The target was a type II toxin-antitoxin system RelE/ParE family toxin from Bacillota.

Target sequence: MMDTFSVVFYETLSGDKPAKVFLNELSDKQRAKTIRDLKILELYGNRLREPQSKYLEEGIYELRTKQGSNISSILYFFFVGKCIVLTNGFVKKSMKTPKDAITLAVKYKKDYIERYR

Starting minibinder sequence: NETVEYLESLIGKISFKELVKLAIEYKKQGKISYAEYFLVVWKYLSKPDKKTLMKKIMARERAAENGEDDDEDIDDFDDILEEFLNQ

The predicted pose of the binder on its target:
């Protein structure tokens, strides 16, 4: 019986993993700290609260990672079997999460659920 | 990365302190990234120790009212890890 959540990358039908691409594009320090925060997410799962994790809408959550003056965010949702699916990421330019990023995450979530019912 | 594979092969064969010391040295030499360094340390730790370390990290960030400190946040991991090792 697993006590922790599993973190996986959403993969588009074309084989792209948008959150993985985003993670690989980060600077070394930003990437290291984001990976650290992903491990925290694996340990705490749905118990992770503000300020590290924020619920947005339609089952989409935001994991926020601050490194220096930069904030990066990865969007995710919970799936059956203590699974956390990472949909996409972005560098935060303001306090608000971009609507385009949320819309994309919801689209990816619907696609994932349709494929893995 | 051959250096990461070597470090991982030492898990269970040398002490945690010895592994961390070696990993820090390879990081300073540029042979492993900060992310690789963290992941090797993470792989060594038992689940209870992982939770203890993460609690310390989260408490330190929560206590930092000036969590706007630039460029040195990942180096705080070295300090936190060093405190953890002295338990």
């Amino acid at each position: 019986m697993m006590d922790t959540f599993s973190v996986v990358f959403y993969e588009t039908l074309s084989g792209d993993k948008p959150a993985k691409v985003f993670l690989n594009e980060l600077s070394d320090k930003q990437r290291a700290k984001t990976i650290r925060d992903l491990k925290i997410l694996e340990l705490y799962g749905n118990r992770l609260r503000e300020p590290q994790s924020k619920y947005l809408e339609e089952g989409i959550y935001e994991l926020r990672t601050k490194q220096g003056s930069n904030i990066s965010s990865i969007l995710y949702f919970f799936f059956v079997g203590k699974c956390i699916v990472l949909t996409n990421g972005f560098v935060k330019k303001s306090m608000k999460t971009p609507k385009d990023a949320i819309t994309l995450a919801v689209k990816y979530k619907k696609d994932y659920i349709e494929r893995y019912r | 990365n051959e250096t990461v594979e070597y470090l991982e092969s030492l898990i269970g064969k040398i002490s945690f302190k010895e592994l961390v010391k070696l990993a820090i040295e390879y990081k300073k030499q540029g042979k492993i990234s900060y992310a690789e360094y963290f992941l090797v340390v993470w792989k060594y730790l038992s689940k209870p120790d992982k939770k203890t370390l993460m609690k310390k990290i989260m408490a330190r960030e929560r206590a930092a009212e000036n969590g706007e400190d630039d460029d040195e946040d990942i180096d705080d991991f070295d300090d936190i890890l060093e405190e953890f090792l002295n338990q």

Nothing was measured in a laboratory; every structure and effect is a computational prediction.

## Step 1: S33H

S33H ranked far lower than the starting design, which remained the incumbent. The binder's loop serine had only grazed target D28, and the variant could not be placed reliably. A bulky imidazole may have fitted this loop poorly, but so slight a contact did not explain the drop.

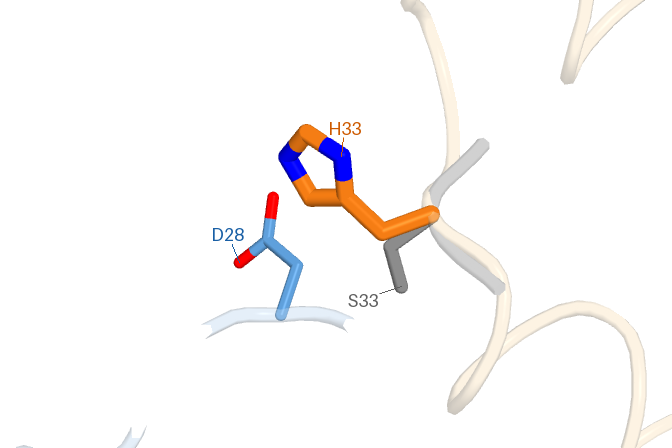
S33H beside target D28, with the old side chain gray, the new one orange and the target residue blue. The close-ups each come from a single predicted structure, whose polar contacts are dashed; the description keeps to bonds found in a majority of the models.

## Step 2: K50S+D70L+D71E

The predicted effect of K50S+D70L+D71E was strongly negative. Binder K50, in helix 4, had lightly touched target L43, while loop residues D70 and D71 had skimmed the target's Q67–G68 segment. No dependable binding mode emerged, and the three mutations' contributions could not be separated.

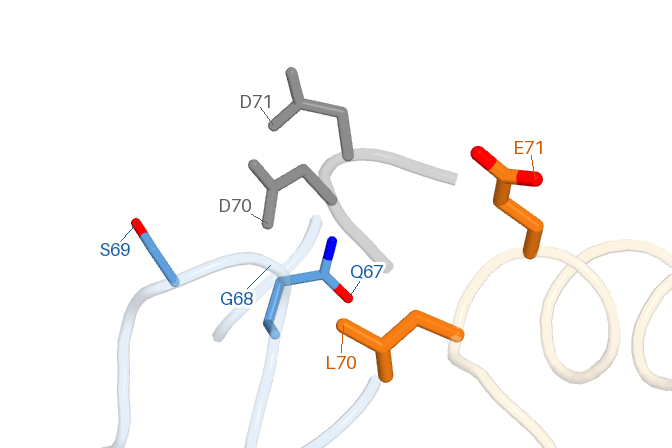
D71E and D70L, overlaid on the earlier pose, near target Q67, G68 and S69.

## Step 3: Y34D+M54E+A59N

Y34D+M54E+A59N ranked far lower, leaving the binder's placement uncertain. Binder Y34, in helix 3, had rested on target D28 and K29. In binder helix 4, M54 had covered target I40 and L43, whereas A59 had made no consistent contact. Two packing side chains thus became acidic at once.

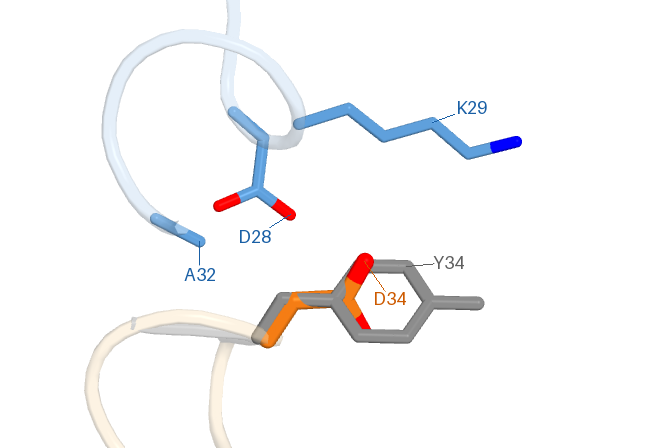
Y34D, overlaid on the earlier pose, near target D28, K29 and A32.

## Step 4: Y34D+M54E

Y34D+M54E also ranked far lower and gave no reliable complex, so the loss did not require A59N. One plausible cause was the cost of burying a glutamate against hydrophobic target I40 and L43, although this step isolated neither mutation.

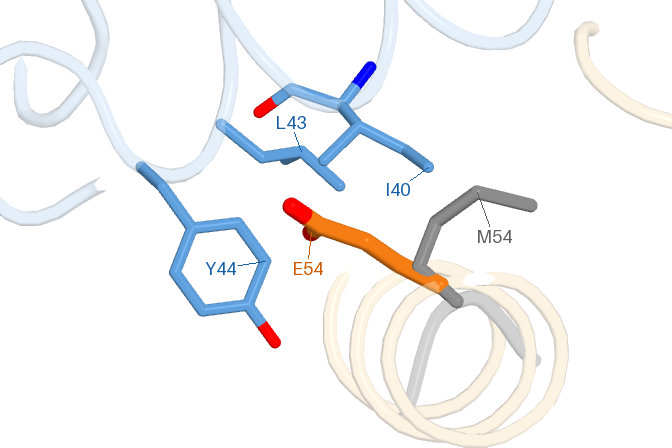
M54E, overlaid on the earlier pose, near target I40, L43 and Y44.

## Step 5: A35G+D69E

For A35G+D69E, the predicted effect was strongly negative, with no clear docking arrangement. Binder A35, in helix 3, had sat against target A32; binder loop residue D69 had lacked a steady partner. Glycine seemed the likelier cause, because it removes a packing methyl group and tends to destabilize helices.

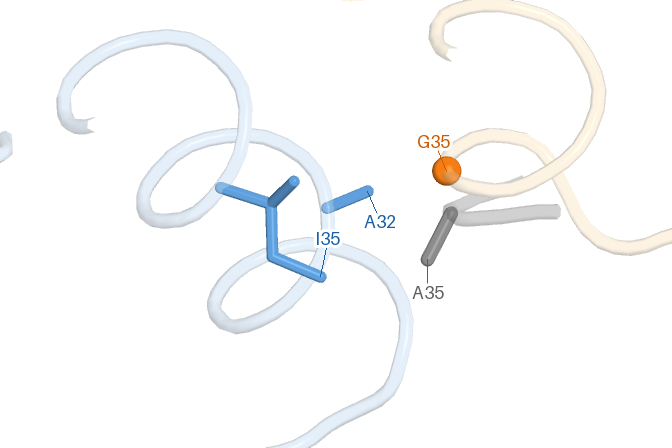
A35G beside target A32 and I35.

## Step 6: A35D+L39N+I57A

A35D+L39N+I57A ranked far below the incumbent. Binder A35 and L39, in helix 3, had met target A32 and I35, and binder I57, in helix 4, had leaned on target R36. The variant's position was unresolved, perhaps because aspartate and asparagine suited the nonpolar patch poorly.

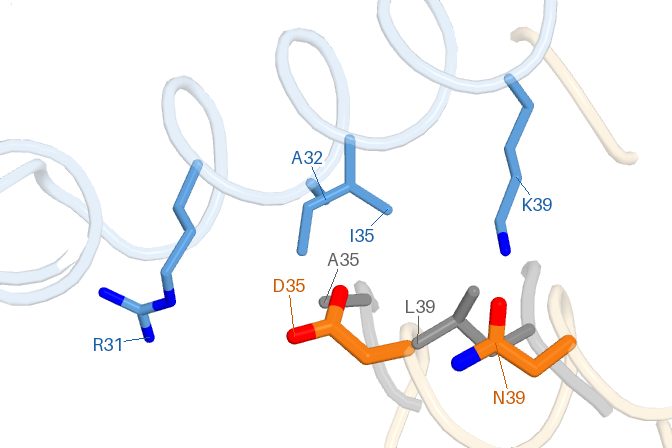
A35D and L39N with target R31, A32, I35 and K39.

## Step 7: K51F

K51F ranked higher and became the incumbent. In binder helix 4, the lysine had packed against target L43; phenylalanine kept that contact and also reached target M2 and Y44. An uncharged aromatic ring probably covered this hydrophobic surface better than a flexible, charged chain.

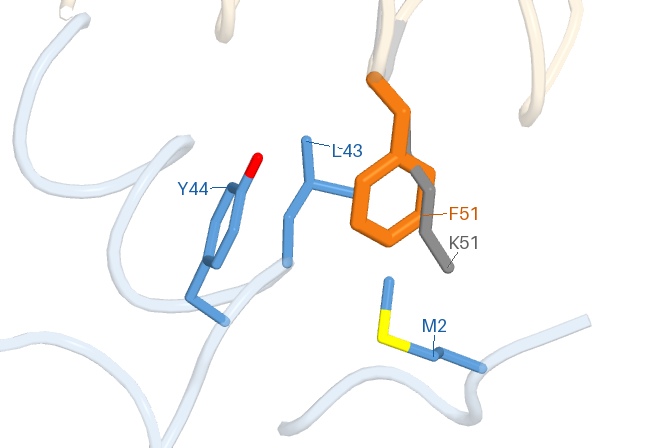
K51F with target M2, L43 and Y44.

## Step 8: F38S

F38S had a strongly negative predicted effect relative to the K51F incumbent. Binder F38, in helix 3, had lain across target I35, R36 and K39, and serine yielded no trustworthy complex. The ring likely anchored the helix against the isoleucine and the aliphatic stems of the two basic residues, which a small polar side chain could not do.

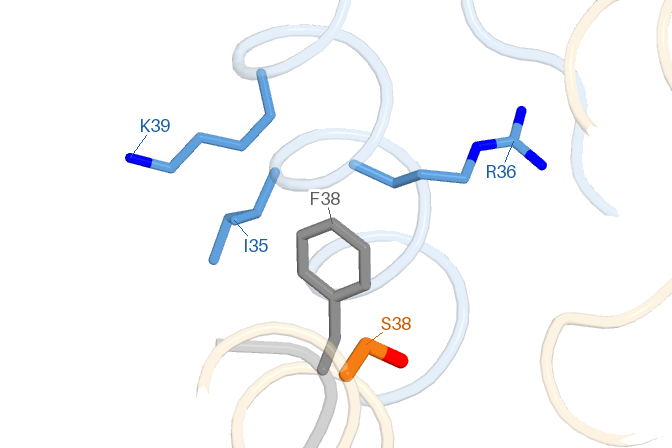
F38S, overlaid on the earlier pose, near target I35, R36 and K39.

## Step 9: K47Q

K47Q left the ranking essentially unchanged and was not kept. Binder K47, in helix 4, had contacted target M1 and T4 and hydrogen-bonded to the backbone of target M2. Glutamine merely brushed target M2, T4 and L43, suggesting that the lysine's interactions had offered little net benefit.

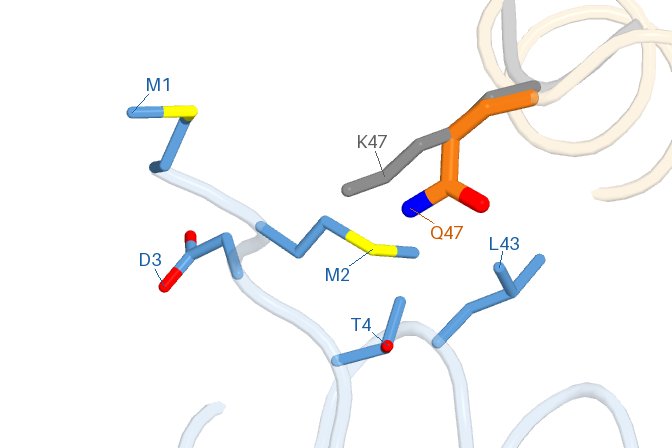
K47Q with target M1, M2, D3, T4 and L43.

## Step 10: E61F

The predicted effect of E61F was neutral, so the incumbent stood. Binder E61, in helix 4, had formed a salt bridge with target R36 while lying near the like charge of target D37. Phenylalanine instead packed against target R36, D37 and Q52. Added packing and relief of repulsion may have offset the lost salt bridge.

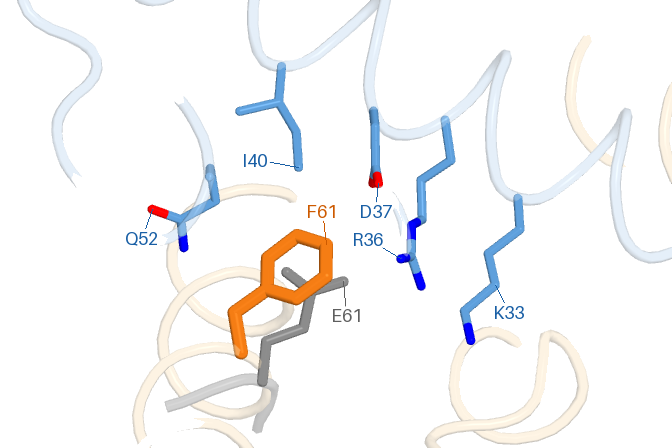
E61F with target K33, R36, D37, I40 and Q52.

## Step 11: Y34D+K47L

Y34D+K47L ranked higher, and both mutations were carried forward. Binder Y34 had engaged target D28 through packing and a backbone hydrogen bond, whereas aspartate made only glancing contact with target D28, K29 and A32. At binder position 47, leucine replaced the lysine's contacts with packing against target M2.

That hydrophobic pairing may have helped, but neither mutation was tested alone. The tolerance of Y34D here pointed toward M54E as the main liability in steps 3 and 4, although the background differed.

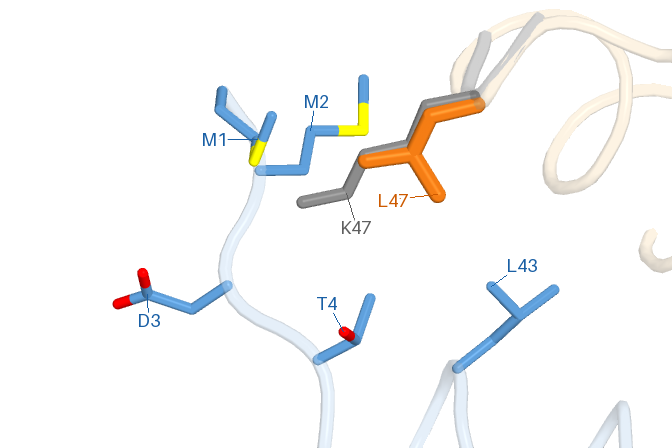
K47L with target M1, M2, D3, T4 and L43.

## Step 12: W42Y+I57A+E61D

With W42Y+I57A+E61D, the predicted effect was positive, and the variant became the incumbent. In binder helix 3, tyrosine kept the tryptophan's contact with target K39 but not with L43. Binder A57 still touched target R36, against which binder M54 now packed too.

Binder D61 retained the salt bridge to target R36 and added one to K33, while losing a hydrogen bond to target Q52 and remaining near D37. Shorter side chains may have let helix 4 settle closer to these basic residues, though no single mutation could be credited.

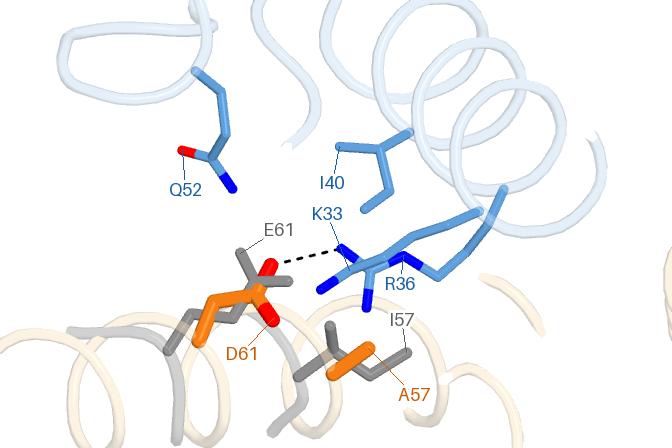
E61D and I57A with target K33, R36, I40 and Q52.

## Step 13: Y26A+T52K+D76N

Y26A+T52K+D76N ranked about level with the incumbent and was set aside. These positions, in binder helices 2, 4 and 5, had no persistent target contact before or after. Binder I74 lost its packing against target A32, at no evident net cost.

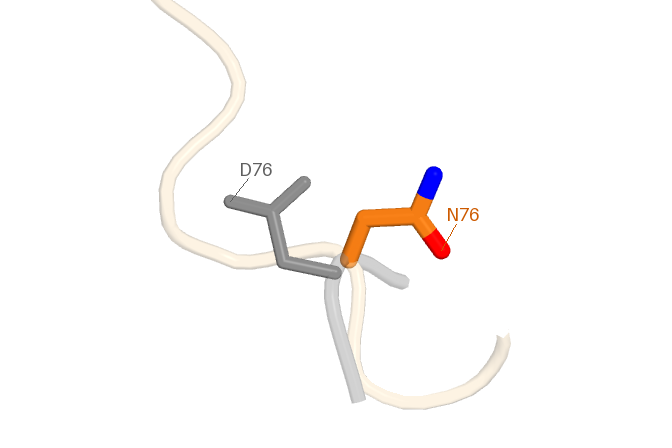
D76N, with no target residue near enough to be drawn.

## Step 14: E2K

E2K had no appreciable predicted effect and was not retained. Neither side chain engaged the target from binder helix 1, which probably explained why reversing the charge mattered so little.

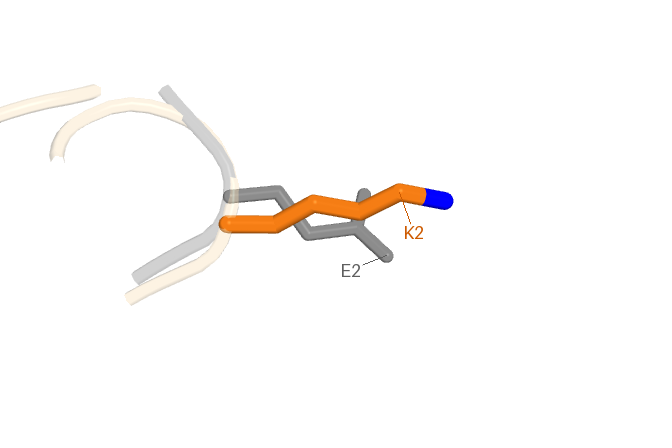
E2K, with no target residue within drawing range.

## Step 15: L39F+L47S+M54E

The variant L39F+L47S+M54E ranked far lower and could not be positioned with confidence. Binder L39 had contacted target I35, binder L47 had met target M2 and T4, and binder M54 had spanned target R36, I40 and L43. Glutamate at position 54 again accompanied a large loss, consistent with unfavorable charge burial, but crowding at 39 or lost packing at 47 could also have contributed.

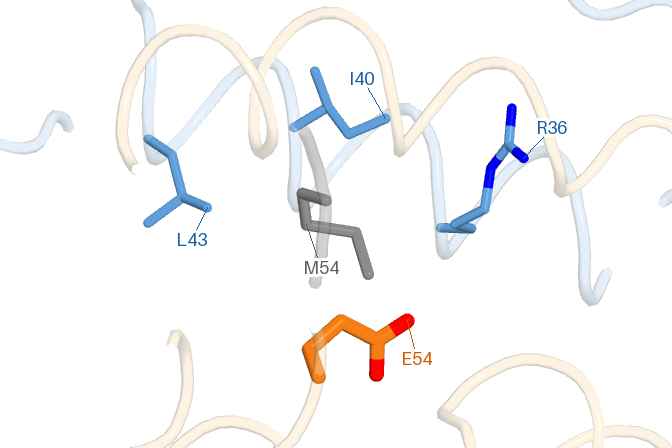
M54E, overlaid on the earlier pose, near target R36, I40 and L43.

## Step 16: A35F

The predicted effect of A35F was negative, and the incumbent was retained. In binder helix 3, phenylalanine kept the alanine's contact with target A32 and added I35, while binder F77 gained contacts with target A32 and R36. However, binder F38 lost its packing against target I35 and K39, and binder L39 parted from I35. The larger ring apparently displaced more valuable neighbors.

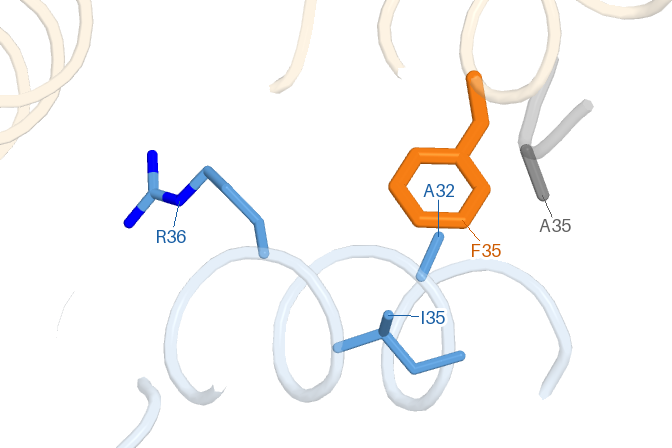
A35F with target A32, I35 and R36, the old binder overlaid on the new pose.

## Final design

The best design came from step 12 and carried Y34D+W42Y+K47L+K51F+I57A+E61D. It ranked far higher than the start, and its interface was predicted with confidence.

Final sequence: NETVEYLESLIGKISFKELVKLAIEYKKQGKISDAEYFLVVYKYLSLPDKFTLMKKAMARDRAAENGEDDDEDIDDFDDILEEFLNQ

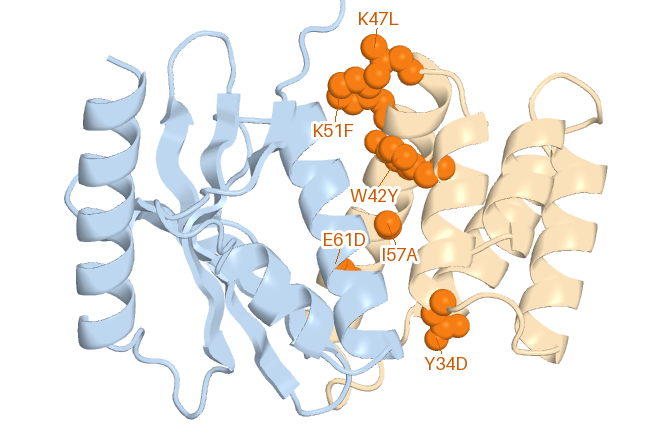
The whole final complex, with the target pale blue, the binder pale orange and side chains that differ from the start as orange spheres.

## What the predictions favored

The predictions favored nonpolar packing by binder helices 3 and 4 along the target helix bearing A32, I35, I40 and L43. In helix 3, this meant a small alanine at 35 against target A32, phenylalanine at 38 across target I35, R36 and K39, and probably leucine at 39. In helix 4, it meant phenylalanine at 51 against target M2, L43 and Y44, and methionine at 54 over target R36, I40 and L43.

Binder L47, Y42, A57 and D61 were favored in combinations. D61 paired with target K33 and R36, although an aromatic residue had also been tolerated there. Binder E72 and D75 formed further salt bridges, to target K33 and K29 respectively, but were never varied.

The clearest binder changes to avoid were histidine at 33, a bulky ring at 35 and serine at 38. Combined mutations also argued, less directly, against glutamate at 54, glycine or aspartate at 35, and asparagine at 39.